# Substitutions in a minibinder against a Microcystis PIN domain protein

A phenylalanine on one helix of the target, a PIN domain-containing protein from Microcystis, lay among side chains from the first helix and the tail of a 66-residue minibinder. All structures and binding outcomes described here were predicted by computer, not measured.

Target sequence: MEKPLVFLDTDVLASYLRGDLASVHLFDREILDRFRIAINAIILQELLFLAEVRNQPEIIDRIQEKVTILDFDLVKLDKYWQNARYIRNILVNSNDVLILSSAANCDYLVTYDRQLKKASSYLDNSKQMLVTHEELLEVIDQENIVPYSLSCQGYKSSNFPLSKVI

Starting binder: DSREELIRALERQIKRLRRMIEVYEDNGSSDSLVEPLLDNLEKLMRLLKEVENGDDVDDFFDFFRR

Folding the sequences together gives this model.
Amino acid sequence: MEKPLVFLDTDVLASYLRGDLASVHLFDREILDRFRIAINAIILQELLFLAEVRNQPEIIDRIQEKVTILDFDLVKLDKYWQNARYIRNILVNSNDVLILSSAANCDYLVTYDRQLKKASSYLDNSKQMLVTHEELLEVIDQENIVPYSLSCQGYKSSNFPLSKVI
Amino acid sequence: DSREELIRALERQIKRLRRMIEVYEDNGSSDSLVEPLLDNLEKLMRLLKEVENGDDVDDFFDFFRR
Repeated sequence: MEKPLVFLDTDVLASYLRGDLASVHLFDREILDRFRIAINAIILQELLFLAEVRNQPEIIDRIQEKVTILDFDLVKLDKYWQNARYIRNILVNSNDVLILSSAANCDYLVTYDRQLKKASSYLDNSKQMLVTHEELLEVIDQENIVPYSLSCQGYKSSNFPLSKVI
Repeated sequence: DSREELIRALERQIKRLRRMIEVYEDNGSSDSLVEPLLDNLEKLMRLLKEVENGDDVDDFFDFFRR
């Protein structure tokens, strides 16, 4: 059985890079031994923007070696985008759809963004939402609990060509 | 000038997003994939205009998500 796949939102990564207590242990050996960490191209672009605005060029190097970059799931993307446009509840935008199309194939989504959490629930109720690395640690402490998303096999991760985006 | 730095960062972000769109278009991706990317690009271009016009943008991360 493959390790659970955890998708990280940009605000969580920014918190980690600042050394905030809520996220400082996110990439500790204990976490990395139990989970695979993922982002997508949208999260990566937001990190690149953050690095430039804050003059912190090392941010990308510190993250890049620790994460897998997932492609968009085109079927889920199409479904989510259609739902967001037709429902008239303006909690969901194109950024949310793009992020969630990759995160939906992960076992967990970690974010501080309440609007992204609402969008996830609105578009796809099957994903467990986590807020902090402490919640990930709680999952580790309950090793005998089978998460809903253990059936997430078969998803193909890809190396989106970072050099073409940068 | 922090405003100039923000403008340059936004211009680079727009360029990266355009390059991503080009990669998908070159690979023959469907319009339904490209459309949300184009919507995101339009929002960034509007943000750039707001910053160039001297508007206050106090919460940049909220803007990316709104």

Each step altered the template, meaning the best binder so far. Substitutions were carried forward only where stated.

## Step 1: p.Asn40Leu

The p.Asn40Leu variant was predicted to bind far more loosely than the template. Asn40, on binder helix 2, had only grazed target Ile42, Ser94, Asn95 and Leu98, yet leucine left no reliable pose. A nonpolar group may have suited the serine and asparagine poorly.

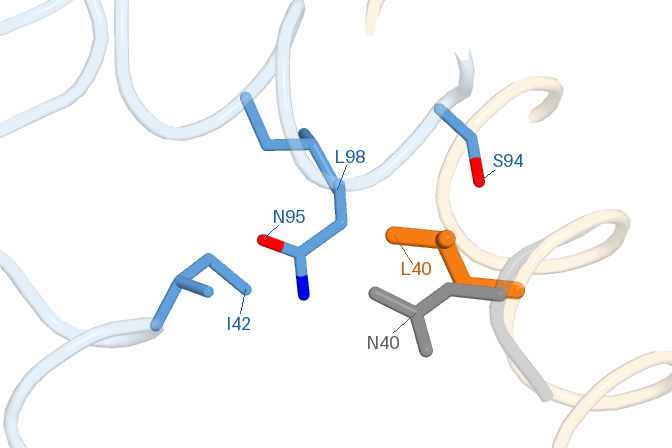
p.Asn40Leu laid onto the earlier pose, with the old side chain gray, the new one orange, and target Ile42, Ser94, Asn95 and Leu98 blue. Throughout, dashed lines are the polar contacts of just the one model drawn; the text goes by what most predictions agree on, which may be fewer bonds.

## Step 2: p.Tyr24Leu

The substitution p.Tyr24Leu greatly loosened the binder's modelled hold. On helix 1, Tyr24 had hydrogen-bonded to target Asp71 and rested against Phe72 and Phe160. The variant could not be placed with confidence, plausibly because leucine lacked both hydroxyl and ring.

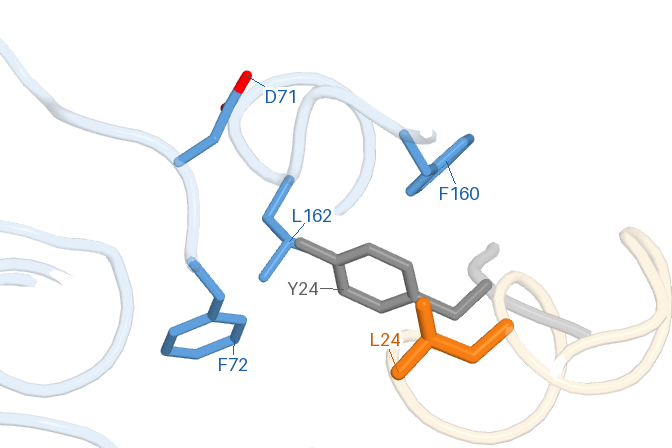
p.Tyr24Leu beside target Asp71, Phe72 and Phe160.

## Step 3: p.Leu37Asp

With p.Leu37Asp in place, predicted engagement of the target was far worse. Leu37 on helix 2 had touched target Leu98, and aspartate gave no dependable pose. Burying a charge against a hydrophobic surface was probably costly.

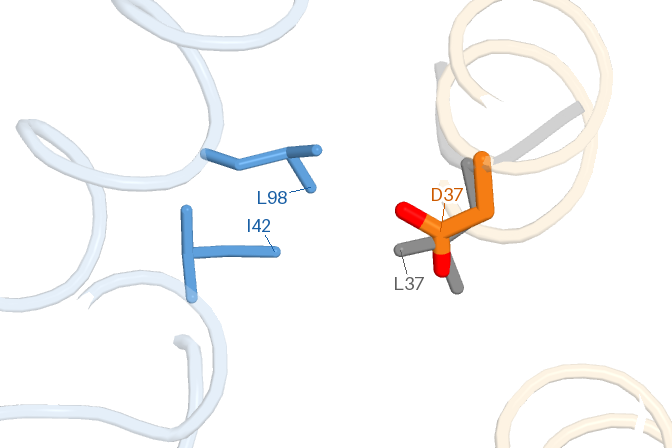
p.Leu37Asp laid onto the earlier pose, near target Ile42 and Leu98.

## Step 4: p.Lys43Tyr

Introduced into the template, p.Lys43Tyr produced no net change in computed binding. Lys43 on helix 2 had skimmed target Asn93 and Ser94, and tyrosine found no lasting partner. Tail contacts shifted, with binder Arg65 losing its salt bridge to target Asp9, at no evident cost.

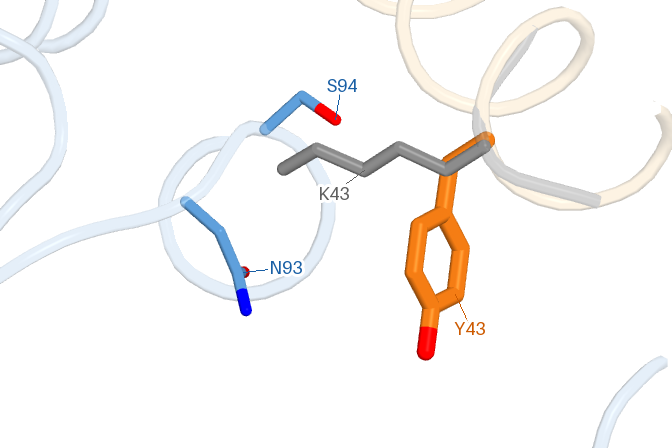
p.Lys43Tyr near target Asn93 and Ser94.

## Step 5: p.Val23Phe

The p.Val23Phe variant was predicted to bind more tightly and became the template. Val23 on helix 1 had leaned on target Lys164, whereas phenylalanine reached Phe160 and Pro161, whose rings likely offered a better nonpolar match. Binder Arg16 also gained a hydrogen bond to the backbone of target Val165, and binder Asn40 one to target Ser94.

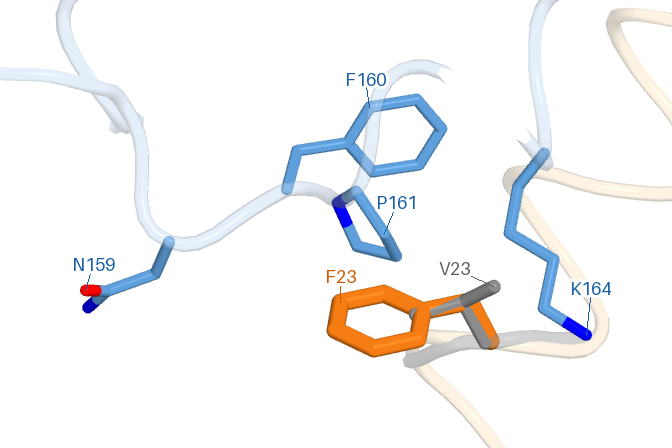
p.Val23Phe with target Phe160, Pro161 and Lys164.

## Step 6: p.Met20Ile, p.Asn40Gln and p.Phe61Ile

Together, p.Met20Ile, p.Asn40Gln and p.Phe61Ile made the expected hold far looser. Binder Met20 had fitted against target Ala41, Gln45 and Phe160, binder Asn40 had hydrogen-bonded to Ser94 and Asn95, and binder Phe61 had touched Leu50. No trustworthy pose remained. Altered branching or length may have spoiled the fit, but no single substitution could be blamed.

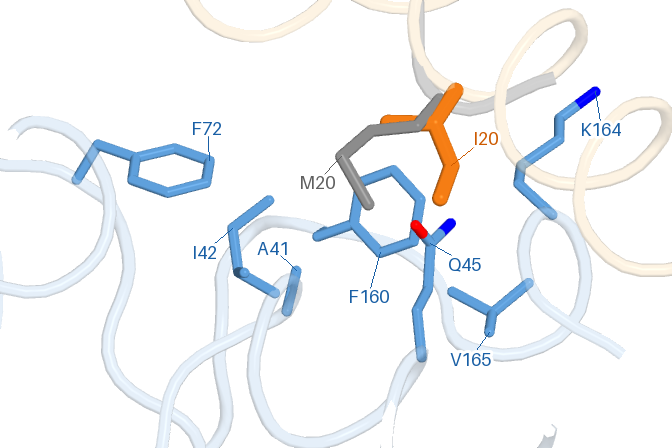
p.Met20Ile laid onto the earlier pose, near target Ala41, Gln45 and Phe160.

## Step 7: p.Phe64Tyr

With p.Phe64Tyr, the modelled binder engaged the target about as well as the template did. Either ring at this tail position lay against target Glu46, so the added hydroxyl apparently contributed little.

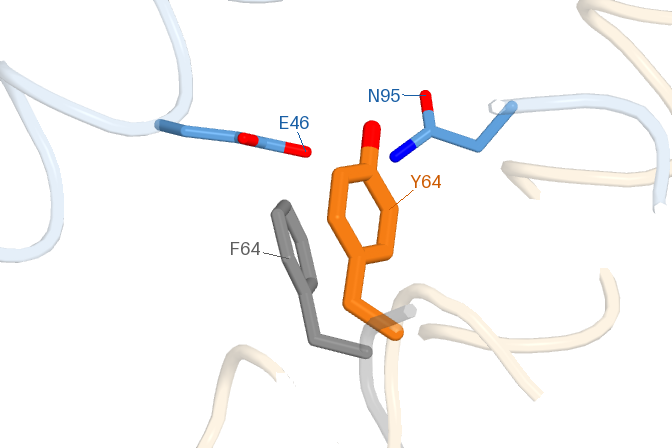
p.Phe64Tyr beside target Glu46 and Asn95.

## Step 8: p.Arg19Glu

Introducing p.Arg19Glu left predicted binding essentially unchanged. Arg19 on helix 1 had contacted target Lys164 and hydrogen-bonded to the Ile166 backbone, while glutamate merely brushed Phe160 and Lys164. Tolerance of a reversed charge suggested that these contacts were dispensable.

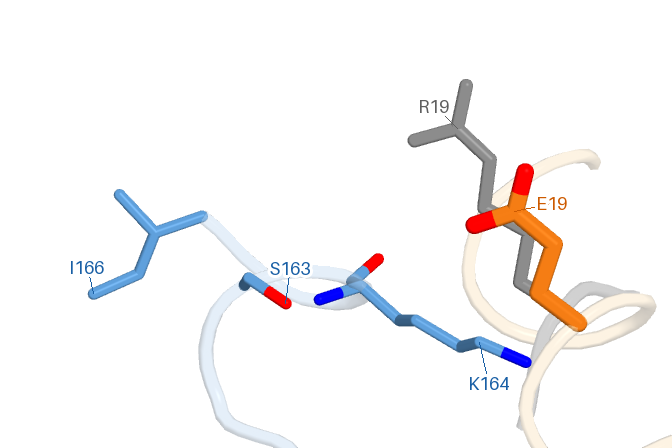
p.Arg19Glu near target Ser163, Lys164 and Ile166.

## Step 9: p.Arg19Gln, p.Phe60Lys and p.Arg65Gln

The variant carrying p.Arg19Gln, p.Phe60Lys and p.Arg65Gln was predicted to bind on par with the template. Binder Gln19 made only glancing contacts, and position 60 let go of target Phe49. Binder Gln65 gave up salt bridges to target Asp9, Glu46 and Asp113. The contacts did not explain why such losses cost so little.

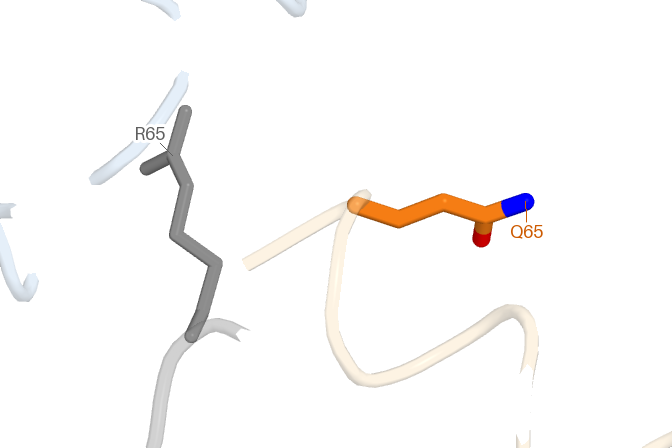
p.Arg65Gln, with the old binder laid onto the new pose and no target residue close enough to draw.

## Step 10: p.Gln13His

The substitution p.Gln13His tightened the computed hold and joined Phe23 in the template. On helix 1, Gln13 had nestled against target Gln45 and Phe49 and hydrogen-bonded to the Gln45 backbone. Histidine kept both neighbours without that bond. Its flat ring may have fitted better, although no new contact accounted for the gain.

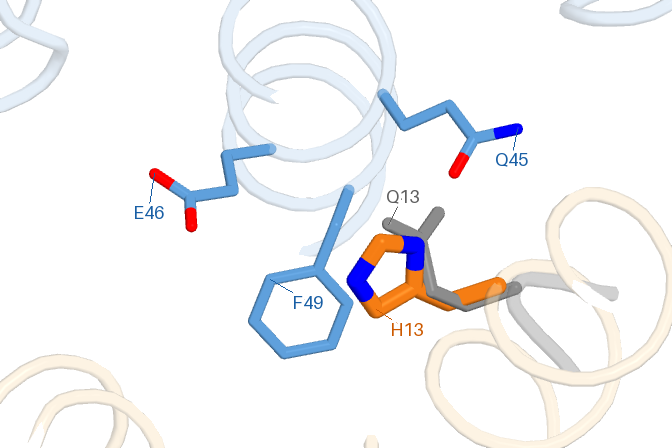
p.Gln13His with target Gln45, Glu46 and Phe49.

## Step 11: p.Phe61Tyr

With p.Phe61Tyr in place, the target was expected to be engaged about as well as before. Phe61 in the tail had rested on target Thr10 and Leu50, whereas tyrosine scarcely reached Asp11. The original packing therefore seemed to matter little.

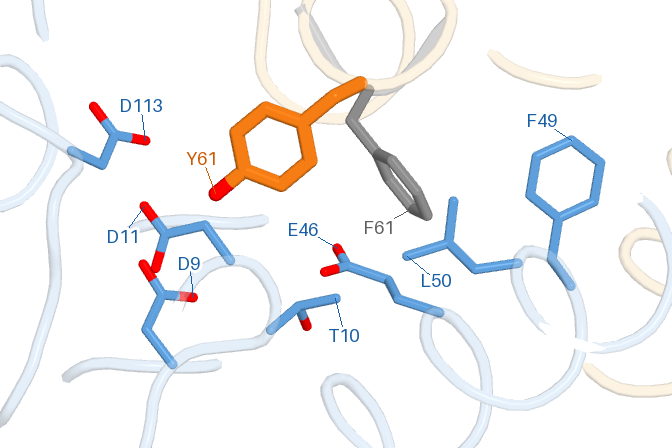
p.Phe61Tyr near target Thr10, Asp11 and Leu50.

## Step 12: p.Arg19Ala, p.Pro36Ala and p.Arg66Asn

Added to the template, p.Arg19Ala, p.Pro36Ala and p.Arg66Asn produced no net change in modelled binding. Ala36 on helix 2 preserved proline's contacts with target Trp81 and Leu98, though not Ser94. Binder Ala19 lost the hydrogen bond to target Ile166, and binder Asn66 had no stable partner where arginine had made only faint contact.

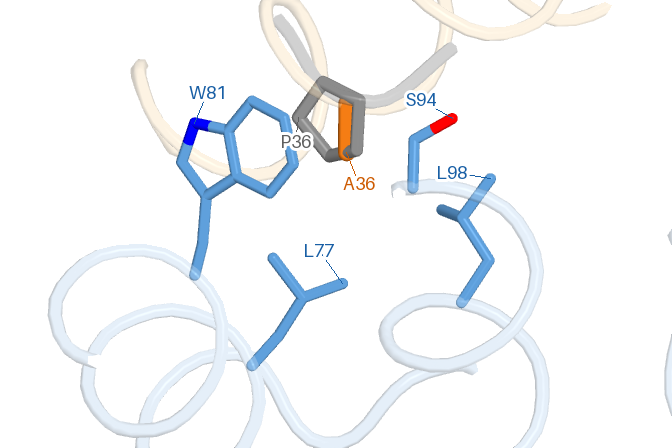
p.Pro36Ala beside target Trp81, Ser94 and Leu98.

## Step 13: p.Phe61Ser

The p.Phe61Ser variant roughly matched the template in predicted affinity. Serine lost target Thr10 and hardly reached Leu50, while binder Phe63 settled against target Phe49. Position 61 evidently needed no ring, perhaps because the tail could rearrange.

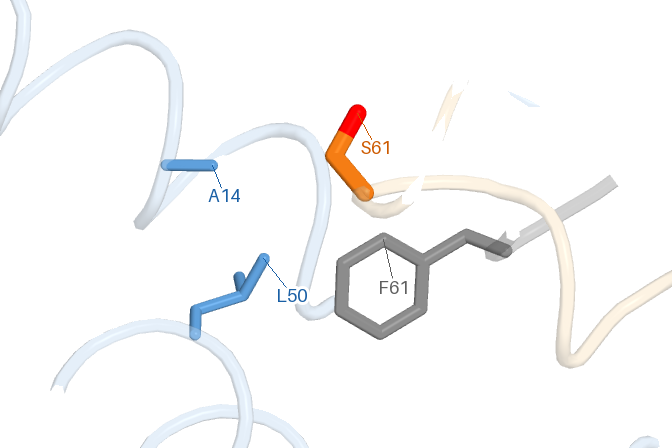
p.Phe61Ser near target Ala14 and Leu50, with the old binder laid onto the new pose.

## Step 14: p.Arg16Asp, p.Phe61Leu and p.Phe64Tyr

Combining p.Arg16Asp, p.Phe61Leu and p.Phe64Tyr made the predicted hold far looser. Arg16 on helix 1 had formed a salt bridge with target Glu52 and lain along Gln45, Leu48 and Val165. The binder now adopted a different pose, with its Asp16 near the like-charged target Asp71, its Leu61 on target Phe49 and Val53, and its Tyr64 hydrogen-bonded to target Gln45. Since positions 61 and 64 had tolerated change, repulsion between Asp16 and target Glu52 was a plausible trigger, though it was not tested alone.

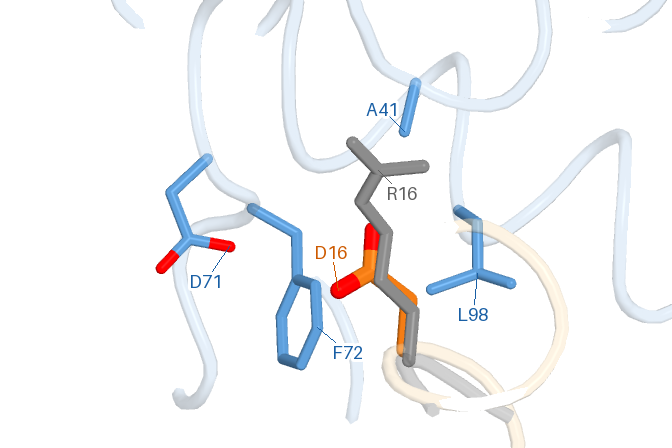
p.Arg16Asp near target Asp71 and Phe72, with the old binder laid onto the new pose.

## Step 15: p.Pro36Tyr

With p.Pro36Tyr, modelled engagement was worse than the template's. Tyrosine kept proline's partners, added target Leu77, Ile87 and Val97, and hydrogen-bonded to the Trp81 backbone. However, binder Glu35 lost its hydrogen bond to Trp81, and some tail packing disappeared. The bulky ring may have disturbed more than it contributed.

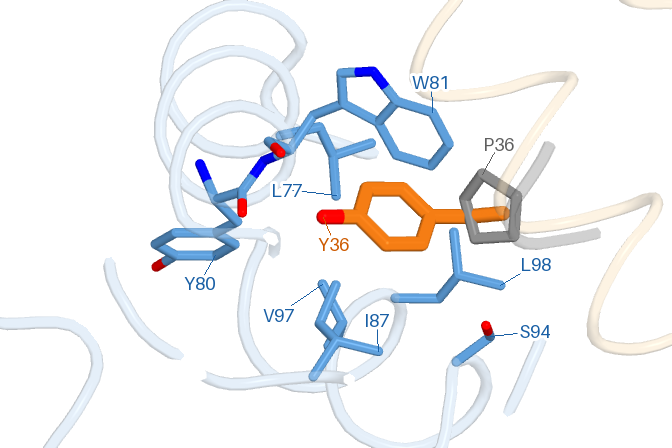
p.Pro36Tyr among target Leu77, Trp81, Ile87 and Val97.

## Step 16: p.Ala9Tyr

Introduced into the template, p.Ala9Tyr produced a large loss in predicted binding. Ala9 on helix 1 had touched target Phe49, and tyrosine extended to Glu52 and Val53 as well. Binder Leu6 lost target Phe49, and the tail lost contacts with target Asp9 and Thr10, suggesting that the ring wedged the surfaces apart.

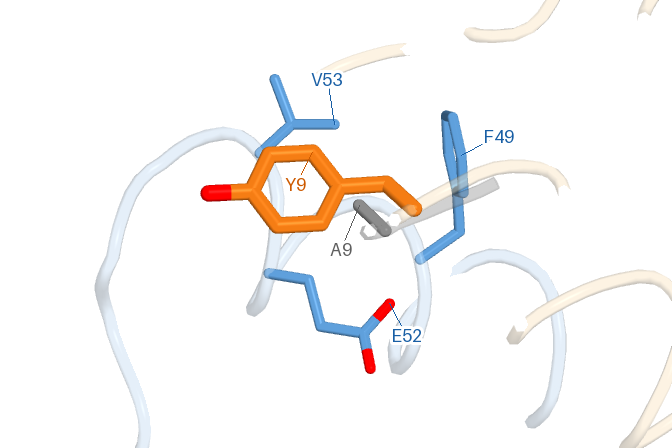
p.Ala9Tyr beside target Phe49, Glu52 and Val53.

## Step 17: p.Leu17Tyr, p.Ser32Phe and p.Phe61Trp

The variant with p.Leu17Tyr, p.Ser32Phe and p.Phe61Trp was expected to bind much like the template. Tyr17 on helix 1 met target Gln45 more fully than leucine had, Phe32 on helix 2 stayed against target Asp78, and binder Trp61 kept target Leu50 but lost Thr10. The larger rings were accommodated without net benefit.

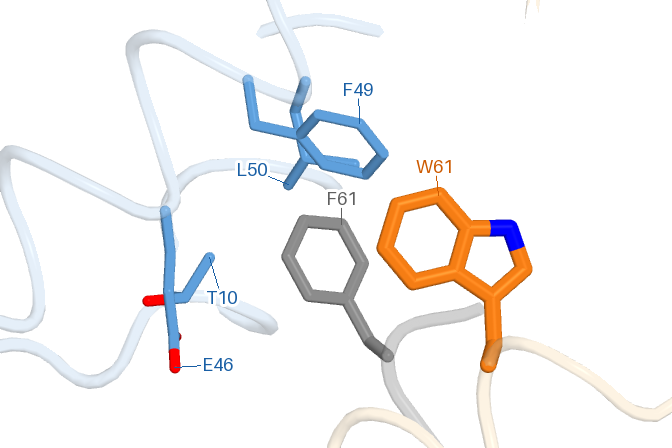
p.Phe61Trp near target Thr10, Phe49 and Leu50.

## Step 18: p.Arg16Gln, p.Pro36Ala and p.Asp39Gln

Jointly, p.Arg16Gln, p.Pro36Ala and p.Asp39Gln tightened the computed hold, and all three entered the template. Binder Gln16 replaced the salt bridge to target Glu52 with a hydrogen bond while retaining Leu48 and Val165, so a positive charge appeared unnecessary there. On helix 2, Ala36 stayed against target Trp81 and Leu98, and Gln39 exchanged aspartate's hydrogen bond to target Ser94 for packing against Trp81.

Along helix 1, Leu6, Ala9 and Leu10 left target Phe49, the first two gaining target Val53 and Glu52 respectively, and binder His13 formed a hydrogen bond with target Gln45. The gain could not be assigned to one substitution.

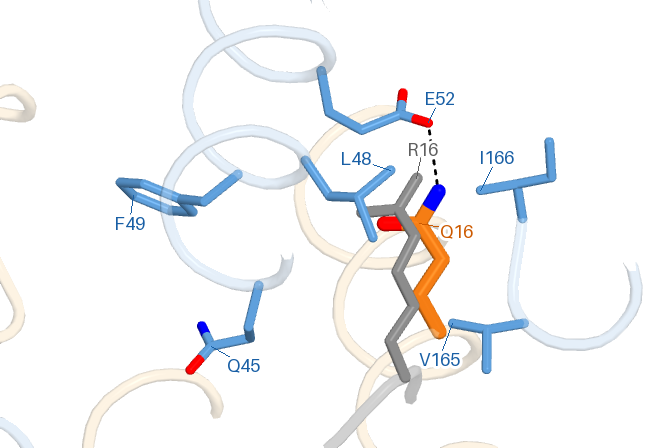
p.Arg16Gln with target Leu48, Glu52 and Val165.

## Step 19: p.Glu35Asp, p.Gln39Phe and p.Arg66His

With p.Glu35Asp, p.Gln39Phe and p.Arg66His in place, predicted engagement was far worse. The shorter Asp35 on helix 2 still touched target Trp81 but lost the hydrogen bond to it and the salt bridge to Arg85. Binder Phe39 lay against target Trp81 and Ser94, and binder His66 lacked arginine's salt bridges to target Asp96 and Asp113. The missing charge pairs offered a likely explanation, although the three effects were not separated.

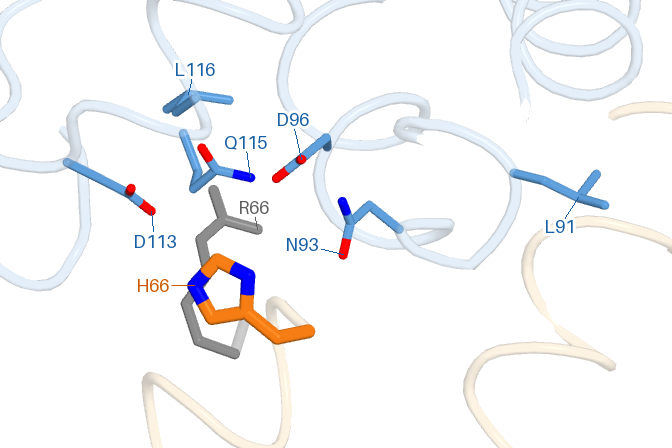
p.Arg66His near target Asp96, Asp113 and Gln115.

## The resulting design

The best design came from step 18 and carried p.Gln13His, p.Arg16Gln, p.Val23Phe, p.Pro36Ala and p.Asp39Gln. It was predicted to bind far better than the starting binder, through a confidently modelled interface.

Final binder: DSREELIRALERHIKQLRRMIEFYEDNGSSDSLVEALLQNLEKLMRLLKEVENGDDVDDFFDFFRR

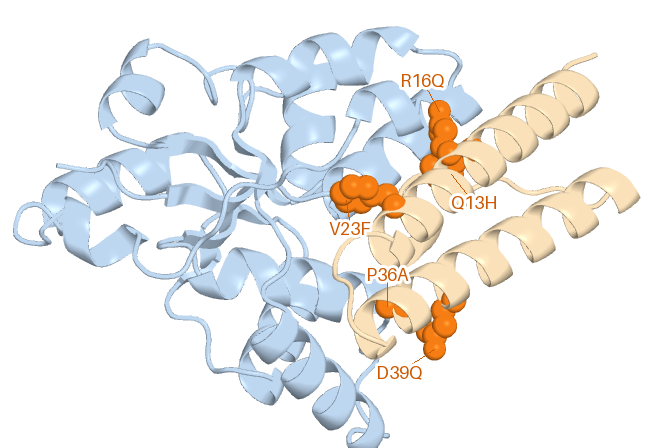
The whole final complex, with the target pale blue, the binder pale orange, and side chains that differ from the start as orange spheres.

## What the target wanted from a binder

On binder helix 1, the predictions favored aromatic side chains at positions 23 and 24, facing the target patch of Phe72, Phe160 and Pro161, with Met20 packed alongside. They preferred histidine at 13, against target Gln45 and Phe49, and a hydrogen-bond donor at 16 that could reach target Glu52.

On helix 2, they favored a compact residue at 36 and hydrophobic leucine at 37, near target Trp81 and Leu98, with polar asparagine at 40. Binder Glu35, paired with target Arg85, and binder Gln39 also suited the site, although their support, like that for positions 16 and 20, came only from combined substitutions.

Binder positions 19, 43 and 61 and much of the tail tolerated change. The choices to avoid were bulky rings at 9 and 36, leucine at 24 or 40, and aspartate at 37 and probably 16. A larger side chain that touched more of the target did not necessarily improve predicted binding, particularly when other residues lost their contacts.